Editing a minibinder against an HPr domain-containing protein

The target was an HPr domain-containing protein from Thermodesulfobacteriota.

Target sequence: MLKEKVIIENELGLHARPAAKLAEVARRFKARVYLKKGSRTAEASSILDVLTLACQKGSTVEIWAEGEEAERALKEIITLLRSKAP

Starting binder sequence: SVVRRALIEVKGALHFAKYLLGIHRGDYKKPLKEFKAYLRKVGKSEKEVEALAKKAEKSAREMTKEQGESILKSVLEHKAELEEMLQ

Predicted starting complex, target first:
């Protein structure tokens, strides 16, 4: 189990488009990836789950990854979450 | 297809946003019924449907109305983009 803390840099937060990109990335790897915001947890592969976190720009999110490709998945997801692109 | 799978998930998010806003209006029974019906339609078990509805309710009560409106707008925009890609 690998983990990393990030601050959301996306100007509109984790809205539908970045949530969909996140889900796509999470499904590409042999890994399970979770996002945690406070007491809430979401599976990264689920757009619905991710949207329930209601992350805004500046939100702190903890990312957990496990599985064969956990390190690669974590790295790509951190890059995505730090992106300011819409 | 990747686009069609994304559309399935975005439609789920649309139902969630409508349920969230229904909770804030005090008129949530129809959006909840439609949310659960959609989850069943896309293959969730009754156990999964109930768990997701419970999670969605908790999240919706902790979110603001403004957050719900932002999610709805974002979901509708993304849905429209995906539908255009299938044309």
């Amino acid at each position: 189990m690998l983990k990393e803390k990030v601050i959301i840099e996306n100007e509109l937060g984790l809205h539908a488009r970045p949530a969909a990109k996140l889900a796509e990335v999470a499904r590409r790897f042999k890994a399970r990836v979770y996002l945690k915001k406070g007491s809430r947890t979401a599976e990264a592969s689920s757009i619905l789950d991710v949207l329930t976190l209601a992350c805004q720009k500046g939100s702190t999110v903890e990312i957990w990854a496990e599985g064969e490709e956990a390190e690669r998945a974590l790295k790509e997801i951190i890059t995505l979450l730090r992106s300011k692109a819409p | 297809s990747v686009v069609r799978r994304a559309l399935i998930e975005v439609k789920g998010a649309l139902h969630f946003a409508k349920y969230l806003l229904g909770i804030h209006r005090g008129d949530y029974k129809k959006p909840l019924k439609e949310f659960k019906a959609y989850l069943r339609k896309v293959g969730k078990s009754e156990k999964e449907v109930e768990a997701l509805a419970k999670k969605a309710e908790k999240s919706a009560r902790e979110m603001t109305k403004e957050q719900g409106e932002s999610i709805l707008k974002s979901v509708l925009e993304h849905k429209a983009e995906l539908e255009e890609m299938l044309q």

All structures and changes in binding described here were predicted by computation, and none was measured.

The first step combined p.Lys55Trp and p.His78Ala. Lys55, in the binder's third helix, had formed a salt bridge with target Asp49 and a hydrogen bond to the backbone of target Thr41. His78, in the fourth helix, had rested against target Ala16, Arg17 and Ala20. The pair was predicted to impair binding, so the starting design remained the baseline. No reliable bound structure emerged, and either the lost charge pairing or the lost packing could have been responsible.

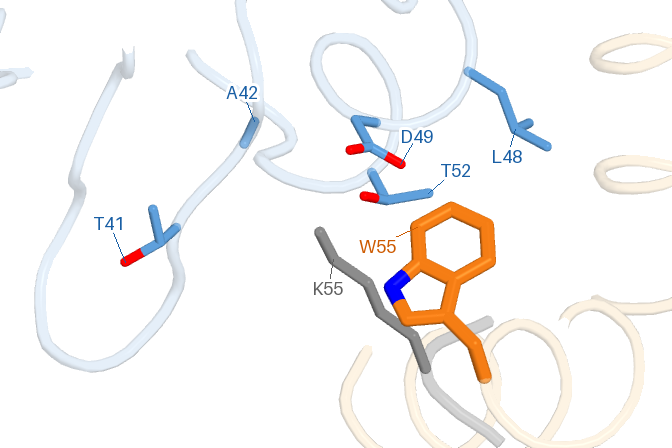
The p.Lys55Trp edit, with the old side chain in gray, the new one in orange, and target residues including Thr41 and Asp49 in blue. Dashes in these pictures mark polar contacts in a single prediction; only those that persist from model to model count as bonds in the text.

The next edit, p.Phe16Lys, replaced a ring in the first helix that lay against target Leu48 and Thr52. With it, the binder likely ranked far below the baseline. Its placement was uncertain, but a charged amine was probably a poor substitute for an aromatic ring on this largely nonpolar patch.

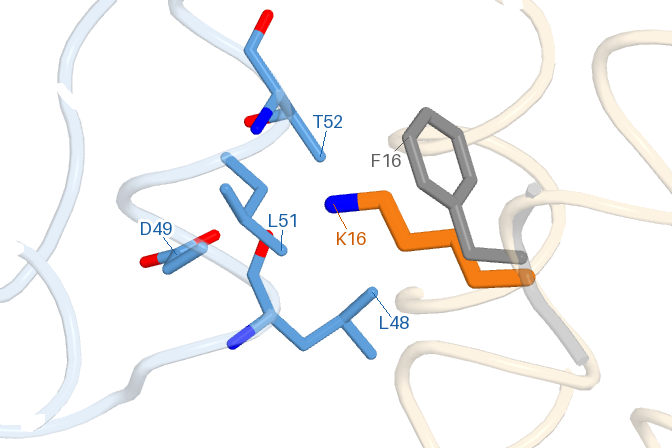
The p.Phe16Lys variant laid onto the earlier design's pose, beside target Leu48, Leu51 and Thr52.

Also in the first helix, p.Glu9Val removed a glutamate that paired with target Arg27, touched target Ile47 and hydrogen-bonded to its backbone. Under this edit, predicted affinity moved downward. The new contacts could not be established, though valine's side chain can form neither a salt bridge nor a hydrogen bond, which may explain the drop.

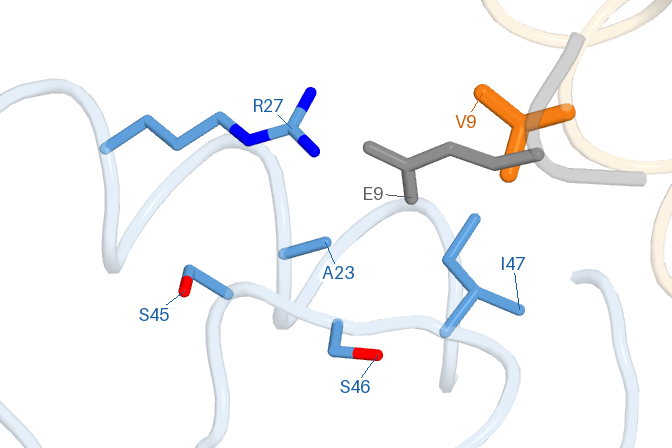
The p.Glu9Val edit with target Arg27, Ser46 and Ile47.

One helical turn along, p.Ala13Leu enlarged a residue that only grazed target Leu48 and Leu51. After this edit, the binder was expected to bind far more loosely. It could not be placed with confidence. Leucine suits such neighbors chemically, so a shortage of room seemed the likelier problem.

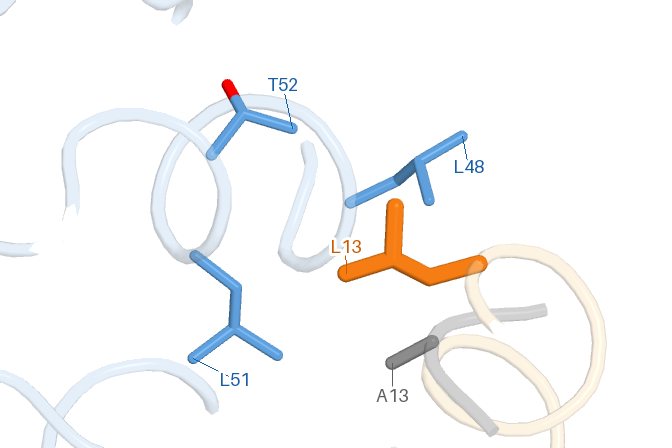
The p.Ala13Leu edit with target Leu48, Leu51 and Thr52.

The following step paired p.Gly12Gln with p.Lys55Thr. Gly12, in the first helix, had brushed target Leu48, while Lys55 had engaged target Asp49 and Thr41. The combination was worth a look, because it left predicted binding about the same. Gln12 still only brushed target Leu48, Thr55 leaned on target Thr52, and binder Ser74 stopped packing against target His15. The salt bridge was apparently dispensable in this combination, perhaps offset by the new packing.

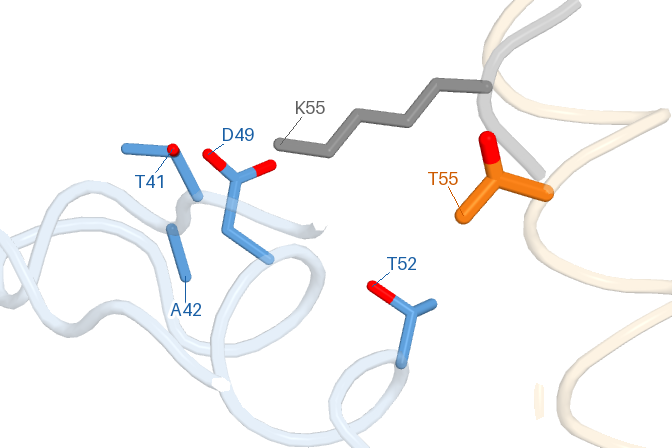
The p.Lys55Thr edit with target Thr41, Asp49 and Thr52.

Next, p.Lys55Glu on its own reversed the charge that had paired with target Asp49. With this edit, the binder likely ranked below the baseline. There was no dependable structure to inspect, but exchanging an attraction for a repulsion between carboxylates offered a plausible reason.

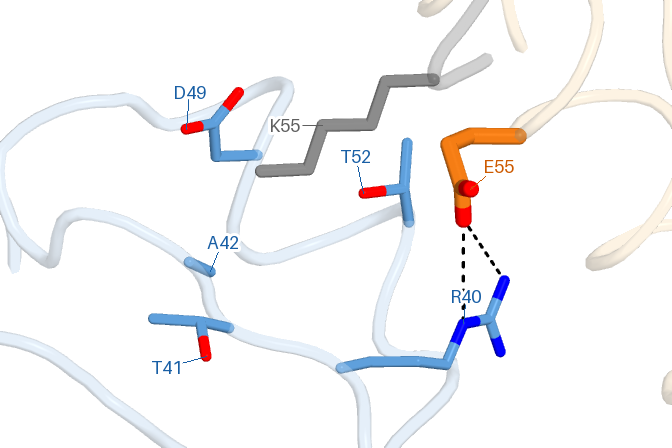
The p.Lys55Glu edit with target Arg40, Thr41 and Asp49.

The edits p.Lys55Ile and p.Ser59Pro both fell in the third helix, where the lysine had reached target Asp49 and Thr41 and the serine had sat against target Thr52. Under them, computed affinity fell. The bound arrangement was unresolved. Proline may have distorted the helix, and isoleucine could not keep the salt bridge, but their effects could not be separated.

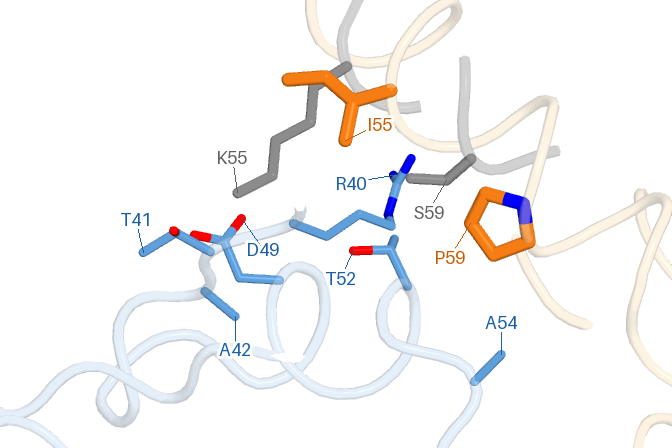
The p.Ser59Pro and p.Lys55Ile edits with target Arg40, Asp49 and Thr52.

Then p.Ser59Asn put a longer polar side chain at the serine's contact with target Thr52. Afterward, the binder was predicted to bind much as before. Asn59 kept that contact and added a hydrogen bond to it, while binder Arg5 came to touch target Arg27. Such a bond may merely replace one made with water, and the edit was not kept.

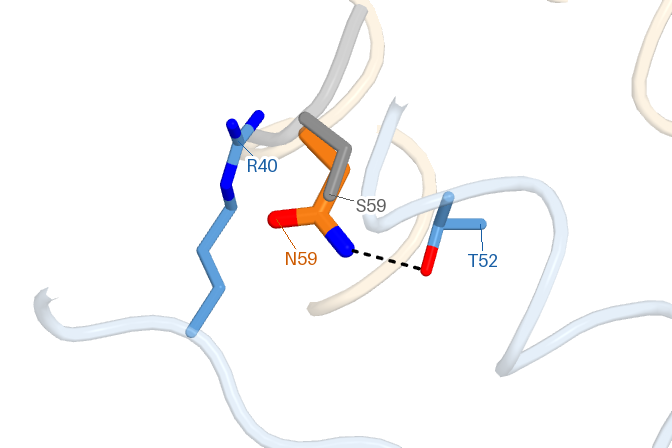
The p.Ser59Asn edit with target Arg40 and Thr52.

Another step joined p.Glu9Phe and p.Glu62Ala. Glu9 had formed a salt bridge with target Arg27, as had Glu62, in the third helix, with target Arg40. Together the edits severely impaired predicted binding. No trustworthy pose was found. Depriving both arginines of their acidic partners was a likely cause, though each edit's share was unknown.

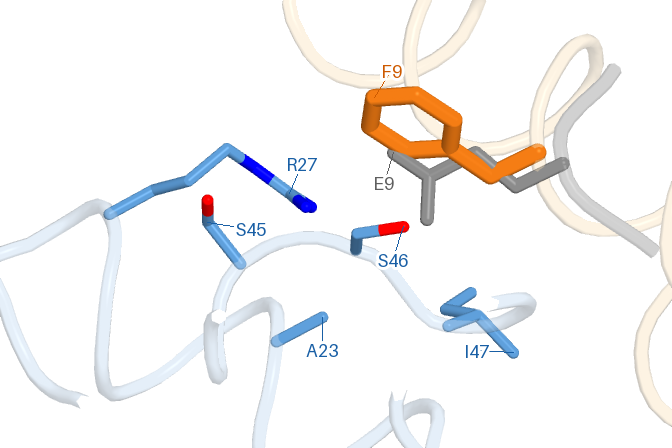
The p.Glu9Phe edit with target Ala23, Arg27 and Ile47.

The pair p.Glu9Tyr and p.Ser59Tyr placed rings where the glutamate had met target Arg27 and Ile47 and the serine had met target Thr52. With both, the binder likely ranked below the baseline. Its contacts were uncertain. As with valine and phenylalanine, the missing negative charge at position 9 may have mattered, although crowding by Tyr59 was also possible.

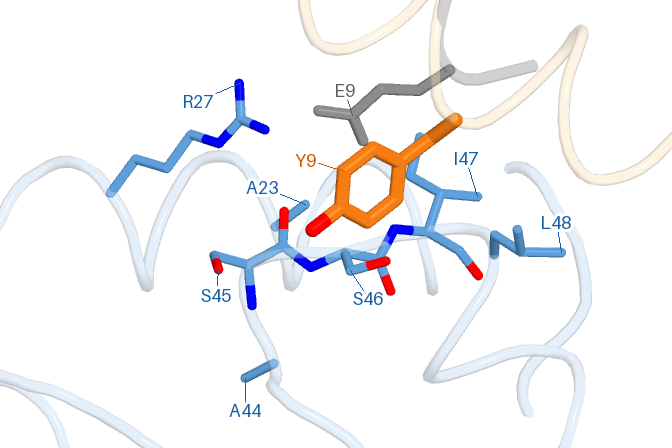
The p.Glu9Tyr edit laid onto the earlier design's pose, beside target Arg27, Ile47 and Leu48.

The edit p.Ser59Thr added just a methyl group to the serine lying against target Thr52. Under it, modelled affinity hardly moved. Thr59 hydrogen-bonded to target Arg40 and the backbone of target Thr52, and nestled against target Thr52 and Ala54. The position seemed to tolerate modest polar side chains without rewarding their extra contacts, and Ser59 stayed.

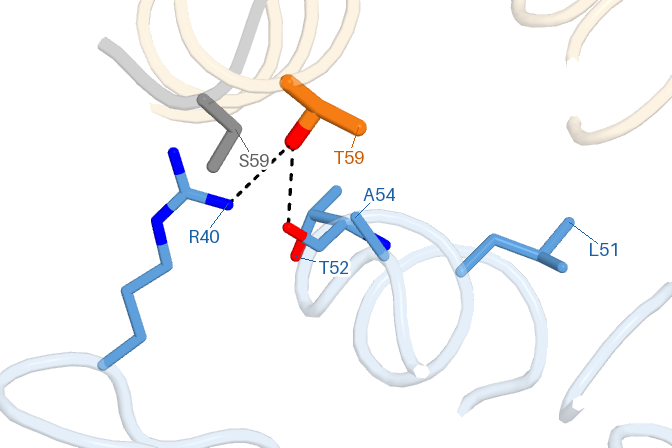
The p.Ser59Thr edit with target Arg40, Thr52 and Ala54.

In the fourth helix, p.Glu81Arg reversed a charge that had formed a salt bridge with target Arg17. After this edit, the binder was predicted to bind tighter, and it became the baseline. Arg81 lay against target Arg17 despite their like charges, and binder Gln67 gained packing against target Gln56. Arginines can stack, but these contacts did not clearly explain the gain.

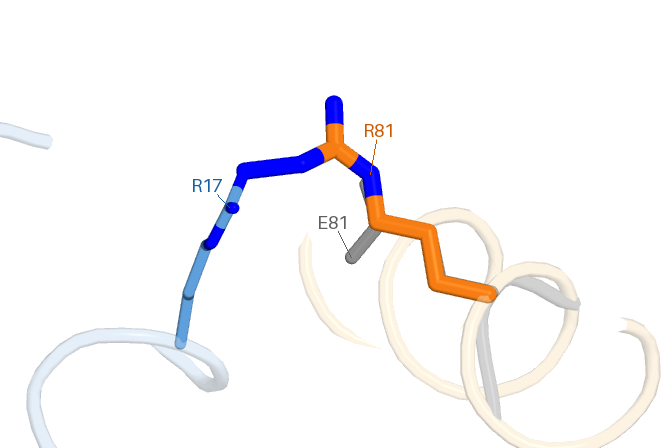
The p.Glu81Arg edit with target Arg17.

On that background came p.Leu52His and p.Arg81Leu. Binder Leu52, in the third helix, had touched target Leu48, and Arg81 had touched target Arg17. The pair was worth a look, because it weakened predicted binding, and so it was dropped. His52 still reached target Leu48, but Leu81 made no lasting contact and binder His78 slipped away from target Arg17. Either a more polar neighbor for the target's leucine or less contact with its arginine could have been the cause.

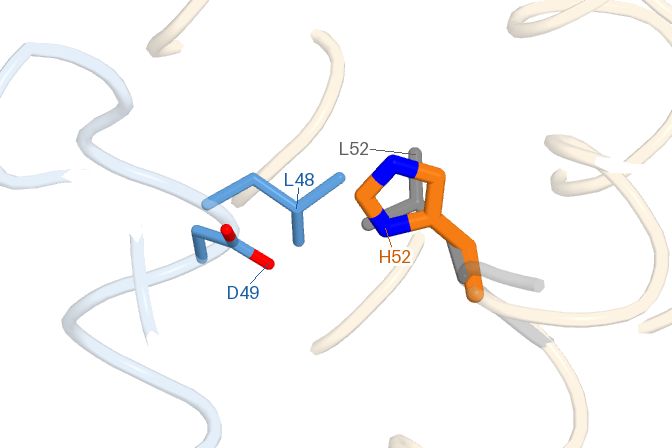
The p.Leu52His edit with target Leu48 and Asp49.

The next step combined p.Ala6Thr, at a first-helix position with no stable target contact, and p.Arg81Glu, at the arginine beside target Arg17. With these edits, the binder likely ranked above the baseline, which it replaced. Thr6 lightly touched target Ala20 and Ile47, and Glu81 regained its salt bridge. Binder Gln67 lost a hydrogen bond to target Gln56, and binder His78 lost contact with target Ala20. Since this design differed from the start only at position 6, Thr6 was the probable source of the gain, though its faint contacts hardly explained why.

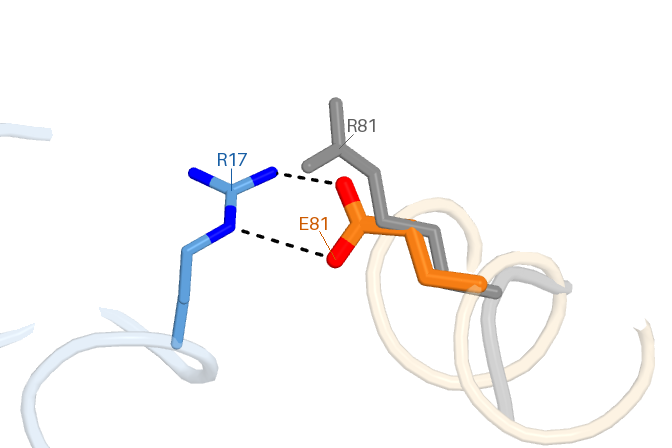
The p.Arg81Glu edit with target Arg17.

Further along the first helix, p.Ala17Phe replaced another alanine that had no consistent contact with the target. Under this edit, predicted affinity moved sharply upward, and the variant became the baseline. Phe17 and binder Ile71 both settled against target Leu51, and binder Val2 met target Glu24. Meanwhile, binder Glu9 lost its hydrogen bond to target Ile47, and binder Phe35 and Leu52 drew away from target Leu48. Burying the nonpolar side chain of target Leu51 probably outweighed those losses.

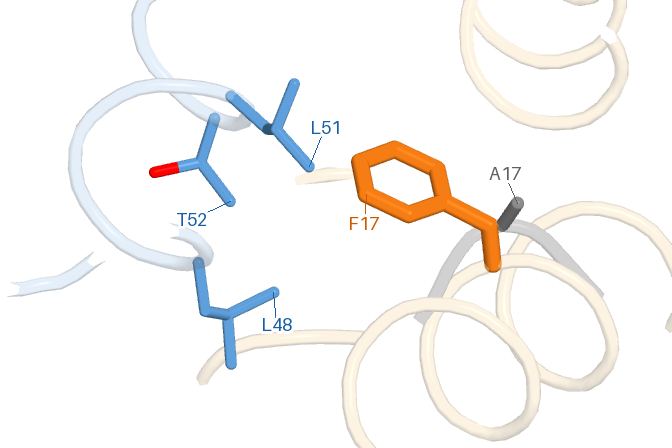
The p.Ala17Phe edit with target Leu48, Leu51 and Thr52.

Then p.Phe17Ala and p.His78Tyr changed the ring on target Leu51 and the histidine on target Ala16 and Arg17. After these edits, the binder was expected to bind far more loosely, and neither was kept. Tyr78 covered target Ala16, Arg17 and Ala20, but Ala17 had no steady partner and binder Ile71 left target Leu51, although binder Phe16 now reached it. Given the previous step, losing Phe17 could account for the fall, leaving the tyrosine's own effect unclear.

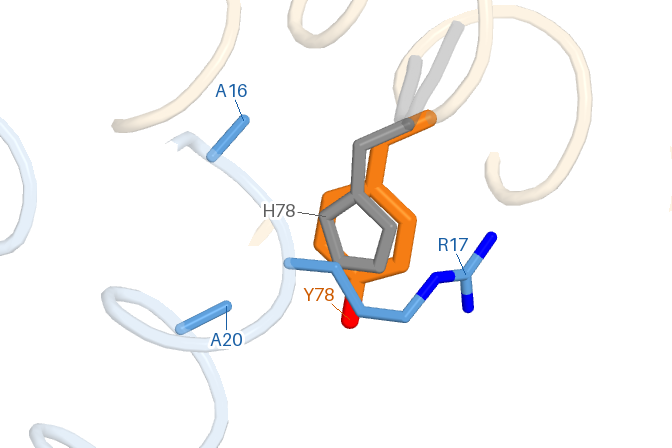
The p.His78Tyr edit with target Ala16, Arg17 and Ala20.

The edit p.Phe17Met exchanged the ring against target Leu51 for a flexible nonpolar chain. It impaired predicted binding, so Phe17 stayed. Met17 held no stable target contact, and binder Lys55 lost its packing against target Thr52. Taken with the alanine results, this suggested that the site needed a ring's bulk and rigidity as well as nonpolar character.

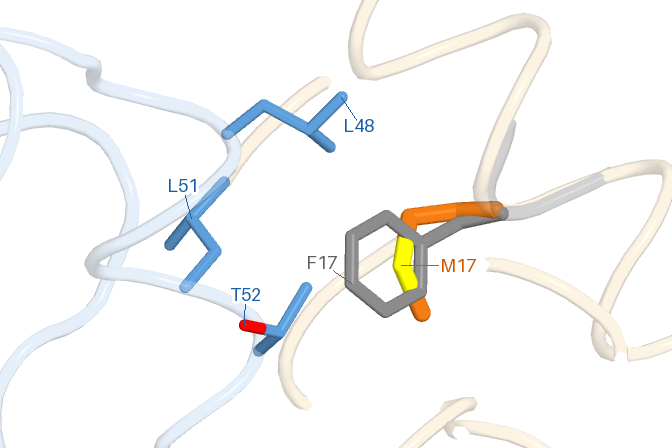
The p.Phe17Met edit with target Leu48, Leu51 and Thr52.

Back near the start of the first helix, p.Thr6Ile replaced the threonine that skimmed target Ala20 and Ile47. With it, the binder likely ranked alongside the baseline, which was retained. Ile6 touched target Glu24 as binder Val2 lost that contact, and binder Arg5 formed a salt bridge with the same glutamate. The reshuffling apparently brought no net benefit.

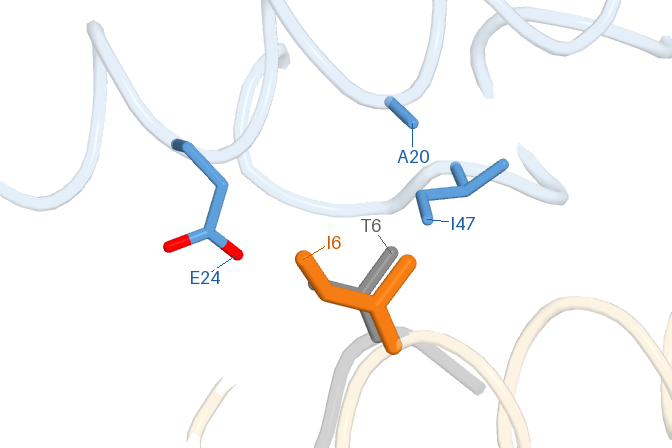
The p.Thr6Ile edit with target Ala20, Glu24 and Ile47.

The best design overall carried p.Ala6Thr and p.Ala17Phe. It ranked far above the start in predicted binding, and its interface was modelled with confidence.

Final binder sequence: SVVRRTLIEVKGALHFFKYLLGIHRGDYKKPLKEFKAYLRKVGKSEKEVEALAKKAEKSAREMTKEQGESILKSVLEHKAELEEMLQ

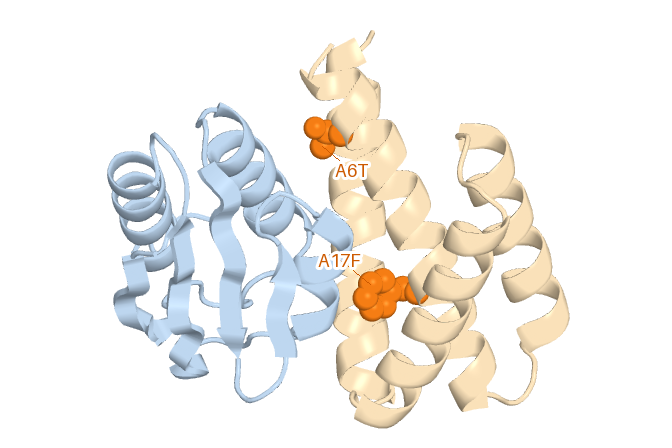
The whole final complex, with the target in pale blue, the binder in pale orange, and the side chains that differ from the start as orange spheres.

Against this target, the predictions favored aromatic cover for the patch formed by target Leu48, Leu51 and Thr52. Phenylalanine served best at binder positions 16 and 17, supported by Ile71 and Met63, with a small alanine at position 13. Around that patch, they favored an acidic binder Glu9 facing target Arg27, and threonine or isoleucine at binder position 6.

The best design also kept binder Lys55 on target Asp49, binder Glu62 on target Arg40, and binder His78 on target Ala16 and Arg17, although positions 62 and 78 were never edited alone. Binder position 59 accepted serine, threonine or asparagine, and position 81 accommodated a long side chain of either charge beside target Arg17.

The predictions argued against lysine at binder position 16, leucine's bulk at 13, alanine or methionine at 17, a negative charge at 55 and losing the acid at 9. They also gave no reason to prefer an edit simply because it added contacts.